Antibody variants against an ArsR-type helix-turn-helix protein

The target was an HTH ArsR-type domain-containing protein. The site took in a stretch of strand around V87 to D92, the loop residues K56 and E57, and helical surfaces including K28 to V36, K82 to G84 and K102 to I107.

Target sequence: MEGNSCIRLYADQAQIMACKSKLKAAEKAFASLSAVLSLAGNEVRLKILYLLEEEKELCPCDLSDILGMTIPAISQHLKKLKDGGIVQTQKDGQTVFYSLVKELLPIVKPFFTHINSETFKTEVT

Starting antibody Fv: VH: EVQLVESGGGLVQPGGSLRLSCAASGFTIRSYIMHWVRQAPGKGLEWVAATVPRFVLSTYADSVKGRFTISADTSKNTAYLQMNSLRAEDTAVYYCARGGADTPWLFAYWGQGTLVTVSS VL: DIQMTQSPSSLSASVGDRVTITCRASQSISSFLAWYQQKPGKAPKLLIYSASNLQSGVPSRFSGSRSGTDFTLTISSLQPEDFATYYCQQGYEGYTFGQGTKVEIK

Predicted starting complex, target first:
Amino acid sequence: MEGNSCIRLYADQAQIMACKSKLKAAEKAFASLSAVLSLAGNEVRLKILYLLEEEKELCPCDLSDILGMTIPAISQHLKKLKDGGIVQTQKDGQTVFYSLVKELLPIVKPFFTHINSETFKTEVT
Amino acid sequence: EVQLVESGGGLVQPGGSLRLSCAASGFTIRSYIMHWVRQAPGKGLEWVAATVPRFVLSTYADSVKGRFTISADTSKNTAYLQMNSLRAEDTAVYYCARGGADTPWLFAYWGQGTLVTVSS
Amino acid sequence: DIQMTQSPSSLSASVGDRVTITCRASQSISSFLAWYQQKPGKAPKLLIYSASNLQSGVPSRFSGSRSGTDFTLTISSLQPEDFATYYCQQGYEGYTFGQGTKVEIK
Repeated sequence: MEGNSCIRLYADQAQIMACKSKLKAAEKAFASLSAVLSLAGNEVRLKILYLLEEEKELCPCDLSDILGMTIPAISQHLKKLKDGGIVQTQKDGQTVFYSLVKELLPIVKPFFTHINSETFKTEVT
Repeated sequence: EVQLVESGGGLVQPGGSLRLSCAASGFTIRSYIMHWVRQAPGKGLEWVAATVPRFVLSTYADSVKGRFTISADTSKNTAYLQMNSLRAEDTAVYYCARGGADTPWLFAYWGQGTLVTVSS
Repeated sequence: DIQMTQSPSSLSASVGDRVTITCRASQSISSFLAWYQQKPGKAPKLLIYSASNLQSGVPSRFSGSRSGTDFTLTISSLQPEDFATYYCQQGYEGYTFGQGTKVEIK
């Protein structure tokens, strides 16, 4: 391999095979976590998820007012989250409310814990 | 047509194990939260466990944590409930249920149930 | 834990009667409440979701309402096929069912 060769004296075959085995055993978990991180790794969607955890449920109008974005822009992000299985909907009369799928909280809650920790450090100090 | 068919119930001694199956048809279980809900004879409904096959996540009622394991095999379109260290109070009809498409906290579809009897 | 207190535990009514079943949450659950019908030997069937929305295929004589933490299922004109046990269920935090209300037709 010209220009791209990796030179090493020895390959640790036991280490390499152990790592390959670990990755294969966790293959579905990597794919699933990657999907969640892709959806949550957008600043607007992360803010939406944070607000839904804090307030339990919000409608697109609420999110539009809070985030200072148009309802169509908010709805586009909500659709991505809903199609990704991270948020759910509930109708109350003619209003559609969004909330977090509770079973996914363990994956997303560490992000919120970090955000709240930085906020408290700034305000307290 | 959405269908859920439970199987694997039966008579078992205290401390024993059983594995329940929920064969799904008419939808892909990977896309839905799957639940187990039980009902002791003459009693009300009790939620037992949920699995999110898409993310390989599971949650449990406190009464079964450490003893029961919910799982899904998306290639077989089947959810499972492995029940270990069974007790008399686990005697119930066990229903498989699918969450709603938009509202997964709802038990939108139910199987017919399978009876588990734990007695000596 | 959110407790769901359902009342009455049983009732008897005649065909054509208006039947009202109540369910009270131990704390606010917003509109995260569903109603189910269960006939003897059968699985539960979803009737009402999000407190007041009728599930597809459910007769319009069934309705649900909310006042704060109090939820009501109403059958406006009881039919013979409505003999069943009715359960409420919250989905706000965890999943909790009420104890059930058995409706018997005279």

H: and L: mark the antibody's heavy and light chains, target residues have no prefix, and numbering runs sequentially along each chain. All structures and all gains, losses and ties were computed, not measured. Each variant was compared with the parent, the best design up to that point.

H:P104K replaced a CDR-H3 proline that rested against Q88. The variant ranked far higher and became the parent. The lysine touched Q88 and V101 and hydrogen-bonded to Q88 through its backbone, while H:T103 gained hydrogen bonds to T89 and H:D102 lost one. Proline has no backbone NH and restricts the chain, so its removal probably let the loop pair better with the target strand.

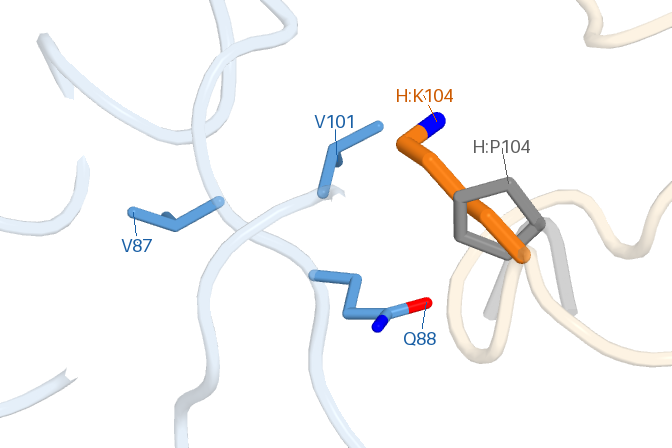
H:P104K near V87, Q88 and V101, with the old side chain gray, the new one orange and target residues blue. Dashes in these pictures mark polar contacts in a single prediction; a bond that most other predictions lack is treated as absent in the text.

H:D102M changed an aspartate that formed a salt bridge with K82 and a backbone hydrogen bond with T89. It ranked lower. Methionine kept the backbone bond and lay against K82, but the salt bridge went, as did the backbone pairing of H:T103 with T89. A negative charge seemed to suit this spot beside a lysine.

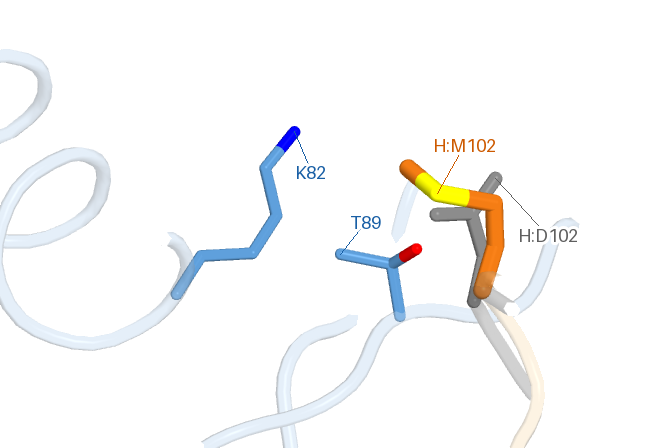
H:D102M with K82 and T89.

L:S31R altered a CDR-L1 serine that only grazed E57 and Q90. This variant ranked higher and was carried forward. Arginine formed a salt bridge with E57, lay against Q90 and D92, and hydrogen-bonded to the K91 backbone; L:S50 also gained a bond to Q90. The long, positive side chain likely helped by reaching an acidic patch largely beyond serine's range.

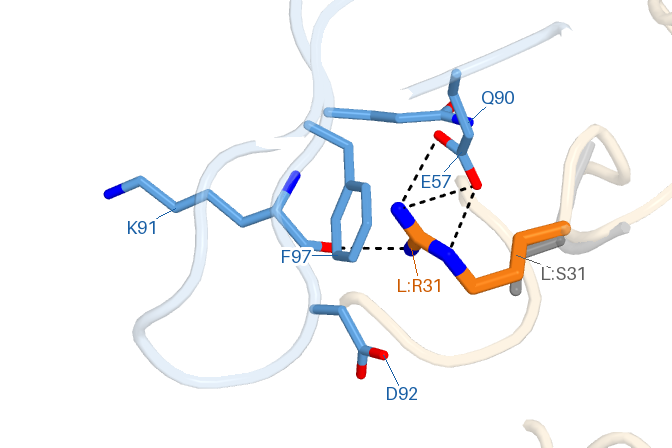
L:S31R among E57, Q90, K91, D92 and F97.

H:F55Y + H:L57F + L:R31S combined two CDR-H2 mutations with a return to serine. H:F55 had contacted S32, V36, G85 and L104, H:L57 had touched L104 and I107, and L:R31 had bridged to E57. The combination ranked lower. Tyrosine added a hydrogen bond to the G84 backbone and phenylalanine kept leucine's partners, but serine merely brushed Q90. Losing the arginine was the likeliest cause, given its earlier effect alone.

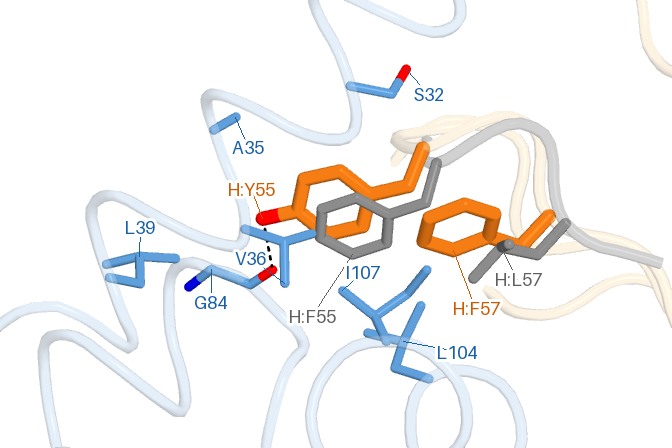
H:F55Y and H:L57F near S32, V36, G84, L104 and I107.

H:F55Y + L:S50M + L:G94T changed the same phenylalanine, a serine bonded to Q90, and a glycine at the fringe of K102. The ranking stayed about level, and the parent was kept. Tyrosine again bonded to G84, methionine touched Q90 without a hydrogen bond, and threonine hardly reached K102. H:W105 and L:S30 lost bonds to Q90 and E57, respectively. Tyrosine appeared tolerable, though gains and losses may have cancelled.

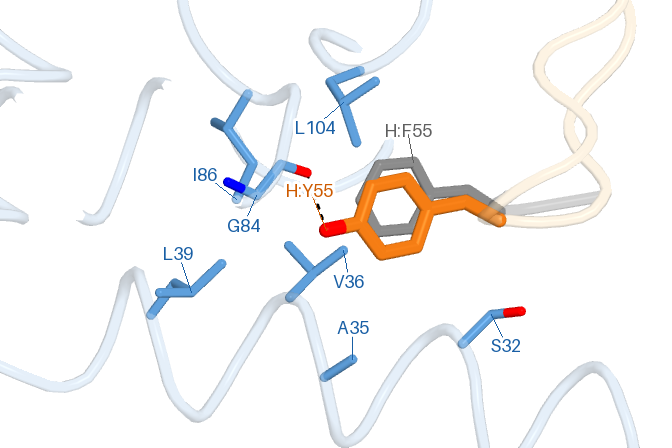
H:F55Y with S32, V36, G84, I86 and L104.

H:L57V shortened the leucine lying on L104 and I107. It ranked about the same and was not adopted. Valine touched E103 and L104, which suggested that reaching I107 mattered little.

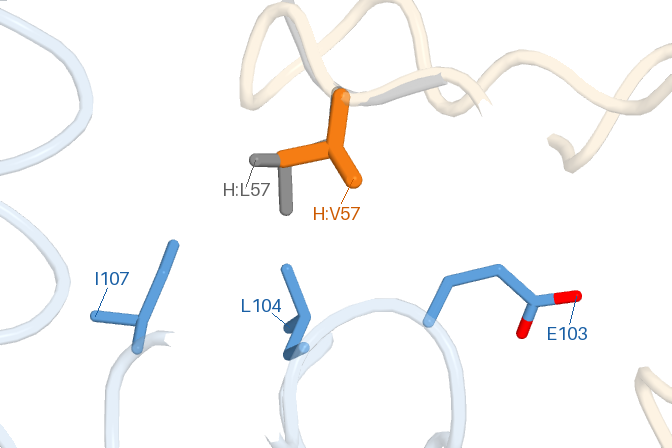
H:L57V beside E103, L104 and I107.

H:V56L enlarged a valine that sat against K28. The ranking was essentially unchanged, so valine stayed. Leucine also touched only K28, its extra carbon apparently finding nothing more to cover.

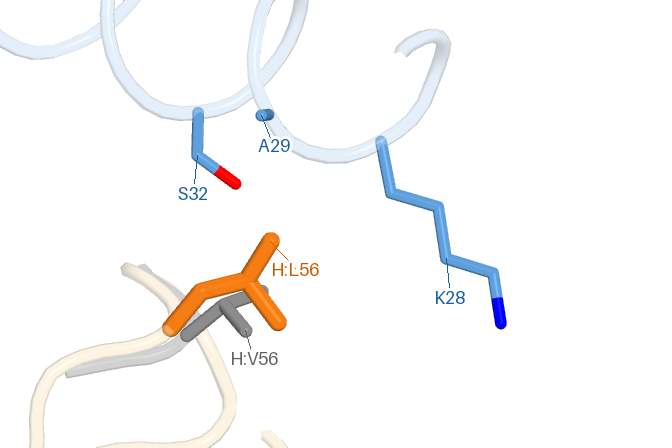
H:V56L near K28, A29 and S32.

H:F55V + L:S30N + L:R31I replaced the ring between S32, V36, G85 and L104, a serine hydrogen-bonded to E57, and the arginine paired with E57. This ranked far lower. Valine touched A35, V36 and I86 but left S32 and L104. Asparagine preserved the bond to E57, while isoleucine touched Q90 and D92 with no salt bridge. Both the missing ring and the missing charge plausibly contributed, but their shares could not be separated.

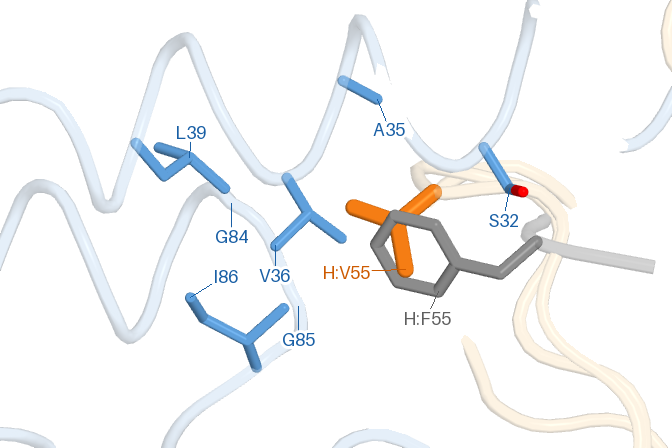
H:F55V with S32, A35, V36, G85 and I86.

H:D102E + H:T103S + L:R31S altered the aspartate paired with K82, a threonine that bonded to T89 and touched Q90, and the arginine at E57. The result ranked lower. Glutamate retained the salt bridge, and H:S103 held the T89 bonds but no longer touched Q90. L:S31 hydrogen-bonded to Q90, whereas L:S50 lost its hold there. With CDR-H3 largely intact, the absent arginine was again the main suspect.

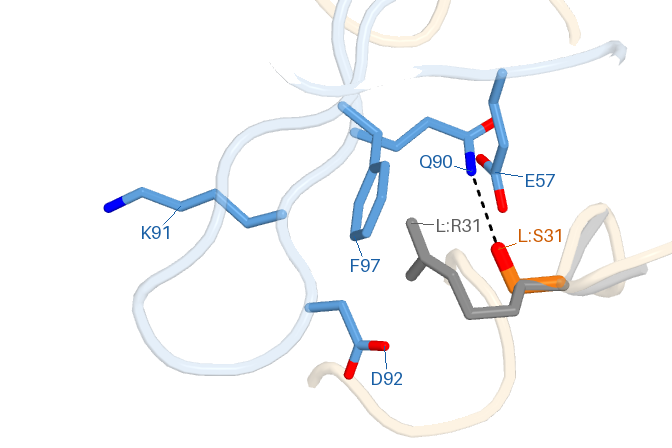
L:R31S near E57, Q90, K91, D92 and F97.

L:G91D + L:Y92W + L:G94Q remodelled CDR-L3, where L:G91 bonded to K102 through its backbone, L:Y92 leaned on K56, and L:G94 skimmed K102. The variant ranked far lower. Its predicted complex was too uncertain for contacts to be read. Three larger side chains, two replacing glycines, may have crowded or distorted the loop.

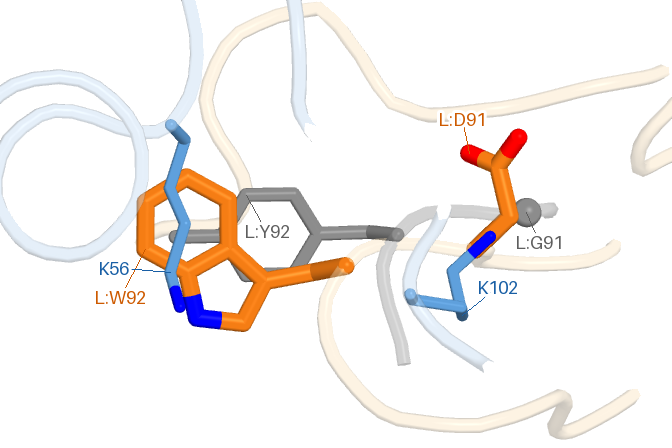
L:Y92W and L:G91D with K56 and K102.

H:R30N + H:L57V + H:L106I changed the leucine on L104 and I107 along with two residues that had no consistent target contact. It ranked higher and became the parent. Valine touched only E103, and the other two still made no stable contact. L:R31 gave up its bond to K91 but gained a salt bridge with D92 and a contact with F97. Since H:L57V alone had been neutral, an indirect effect involving the other mutations was possible, but the contacts did not reveal which mattered.

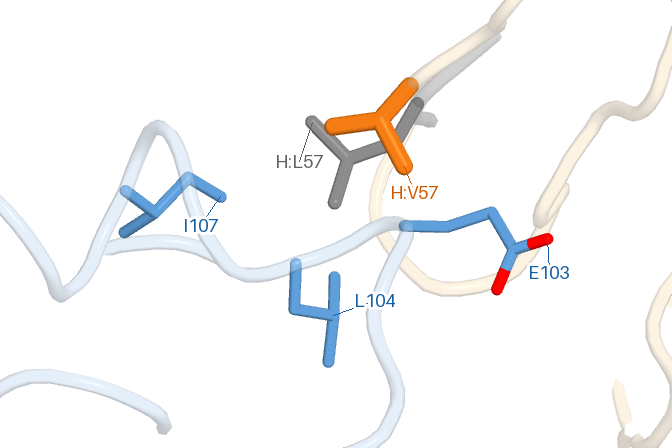
H:L57V with E103, L104 and I107.

H:V57F + L:R31Y + L:N53R replaced the valine on E103, the arginine bridging E57 and D92, and an asparagine bonded to the K91 backbone. The ranking fell far lower. Phenylalanine reached L104 and I107, tyrosine hydrogen-bonded to D92 without either salt bridge, and L:R53 touched K91 without the hydrogen bond. Lost charge pairing probably hurt, and placing an arginine beside a lysine may have added to it.

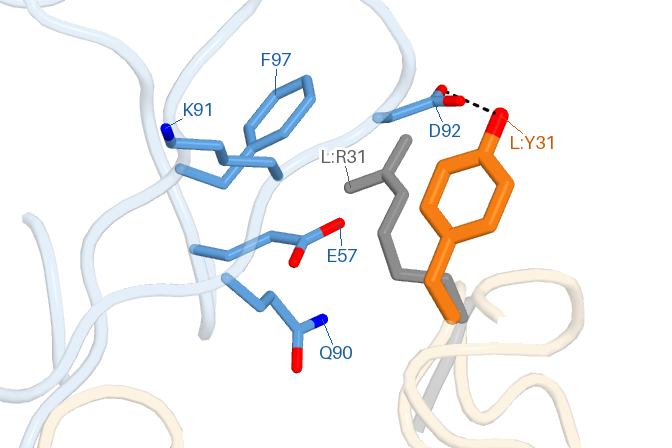
L:R31Y among E57, Q90, K91, D92 and F97.

H:D102E + L:F32K + L:G91S changed the aspartate at K82, a phenylalanine covering E57 and Q90, and the glycine bonded to K102. This variant ranked lower. Glutamate and serine kept their predecessors' contacts, and lysine formed a salt bridge with E57 and a hydrogen bond with Q90. However, H:T103 lost its backbone pairing with T89, and H:W105 lost its bonds to Q88 and Q90. Looser pairing along the strand may have outweighed the new salt bridge.

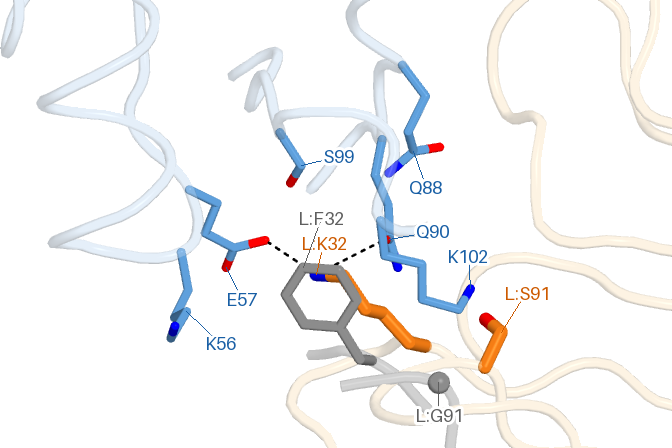
L:F32K and L:G91S near E57, Q90 and K102.

L:S30R replaced the serine hydrogen-bonded to E57. It ranked level with the parent and was not kept. Arginine touched K56 and formed a salt bridge with E57, which perhaps added little because L:R31 already paired with that glutamate and K56 was itself positive.

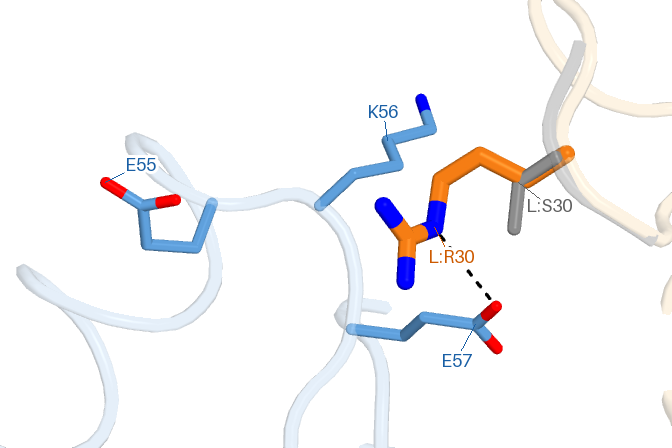
L:S30R beside E55, K56 and E57.

H:I33V + H:V57F + H:K104P changed two residues resting on E103 and the lysine bonded through its backbone to Q88. The variant ranked far lower. H:V33 scarcely reached E103, and phenylalanine moved onto L104 and I107. Proline still touched Q88 and V101, but its own backbone bond to Q88 was gone, along with that of H:W105 and the bonds from H:T103 to T89. This mirrored H:P104K and pointed to disrupted strand pairing as the main cause.

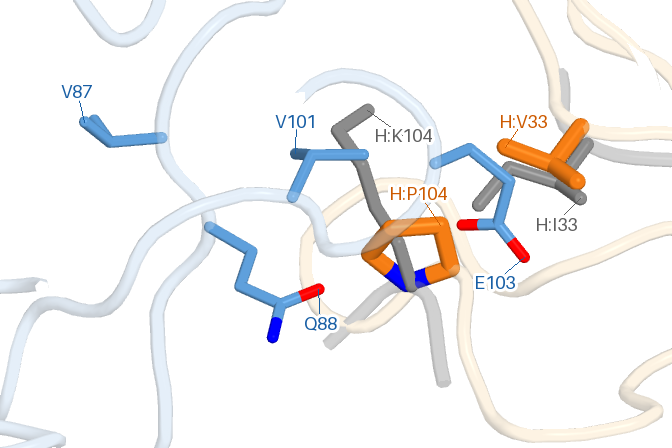
H:K104P and H:I33V with V87, Q88, V101 and E103.

The best design was the H:R30N + H:L57V + H:L106I variant, which also carried H:P104K and L:S31R. It ranked far higher than the start, with a confidently predicted interface.

Its sequence: VH: EVQLVESGGGLVQPGGSLRLSCAASGFTINSYIMHWVRQAPGKGLEWVAATVPRFVVSTYADSVKGRFTISADTSKNTAYLQMNSLRAEDTAVYYCARGGADTKWIFAYWGQGTLVTVSS VL: DIQMTQSPSSLSASVGDRVTITCRASQSISRFLAWYQQKPGKAPKLLIYSASNLQSGVPSRFSGSRSGTDFTLTISSLQPEDFATYYCQQGYEGYTFGQGTKVEIK

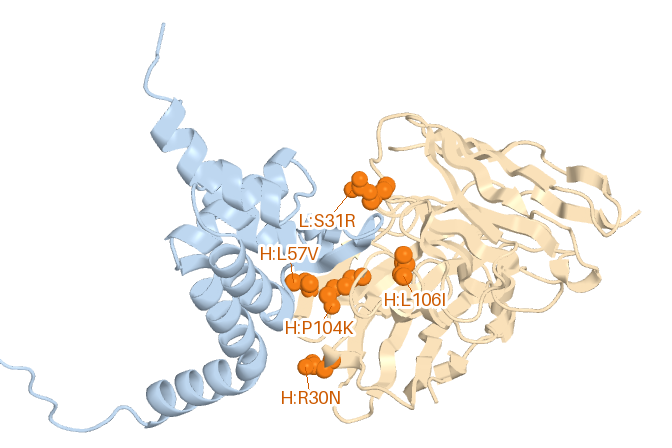
The whole final complex, with the target pale blue, the binder pale orange and side chains that differ from the start as orange spheres.

The predictions favored a binder whose CDR-H3, from H:D102 to H:W105, hydrogen-bonded along Q88 to Q90, with lysine rather than proline at H:104 and an acidic residue at H:102 facing K82. They also favored arginine at L:31 to reach E57 and D92. An aromatic ring at H:55 appeared to suit the surface around V36 and L104, while H:56 and H:57 accepted either valine or leucine. A second arginine at L:30 brought no predicted benefit. The things to avoid were proline at H:104, an uncharged residue at H:102 or L:31, and several simultaneous enlargements in CDR-L3. Phenylalanine at H:57 occurred only in lower-ranking combinations, but was never tested alone.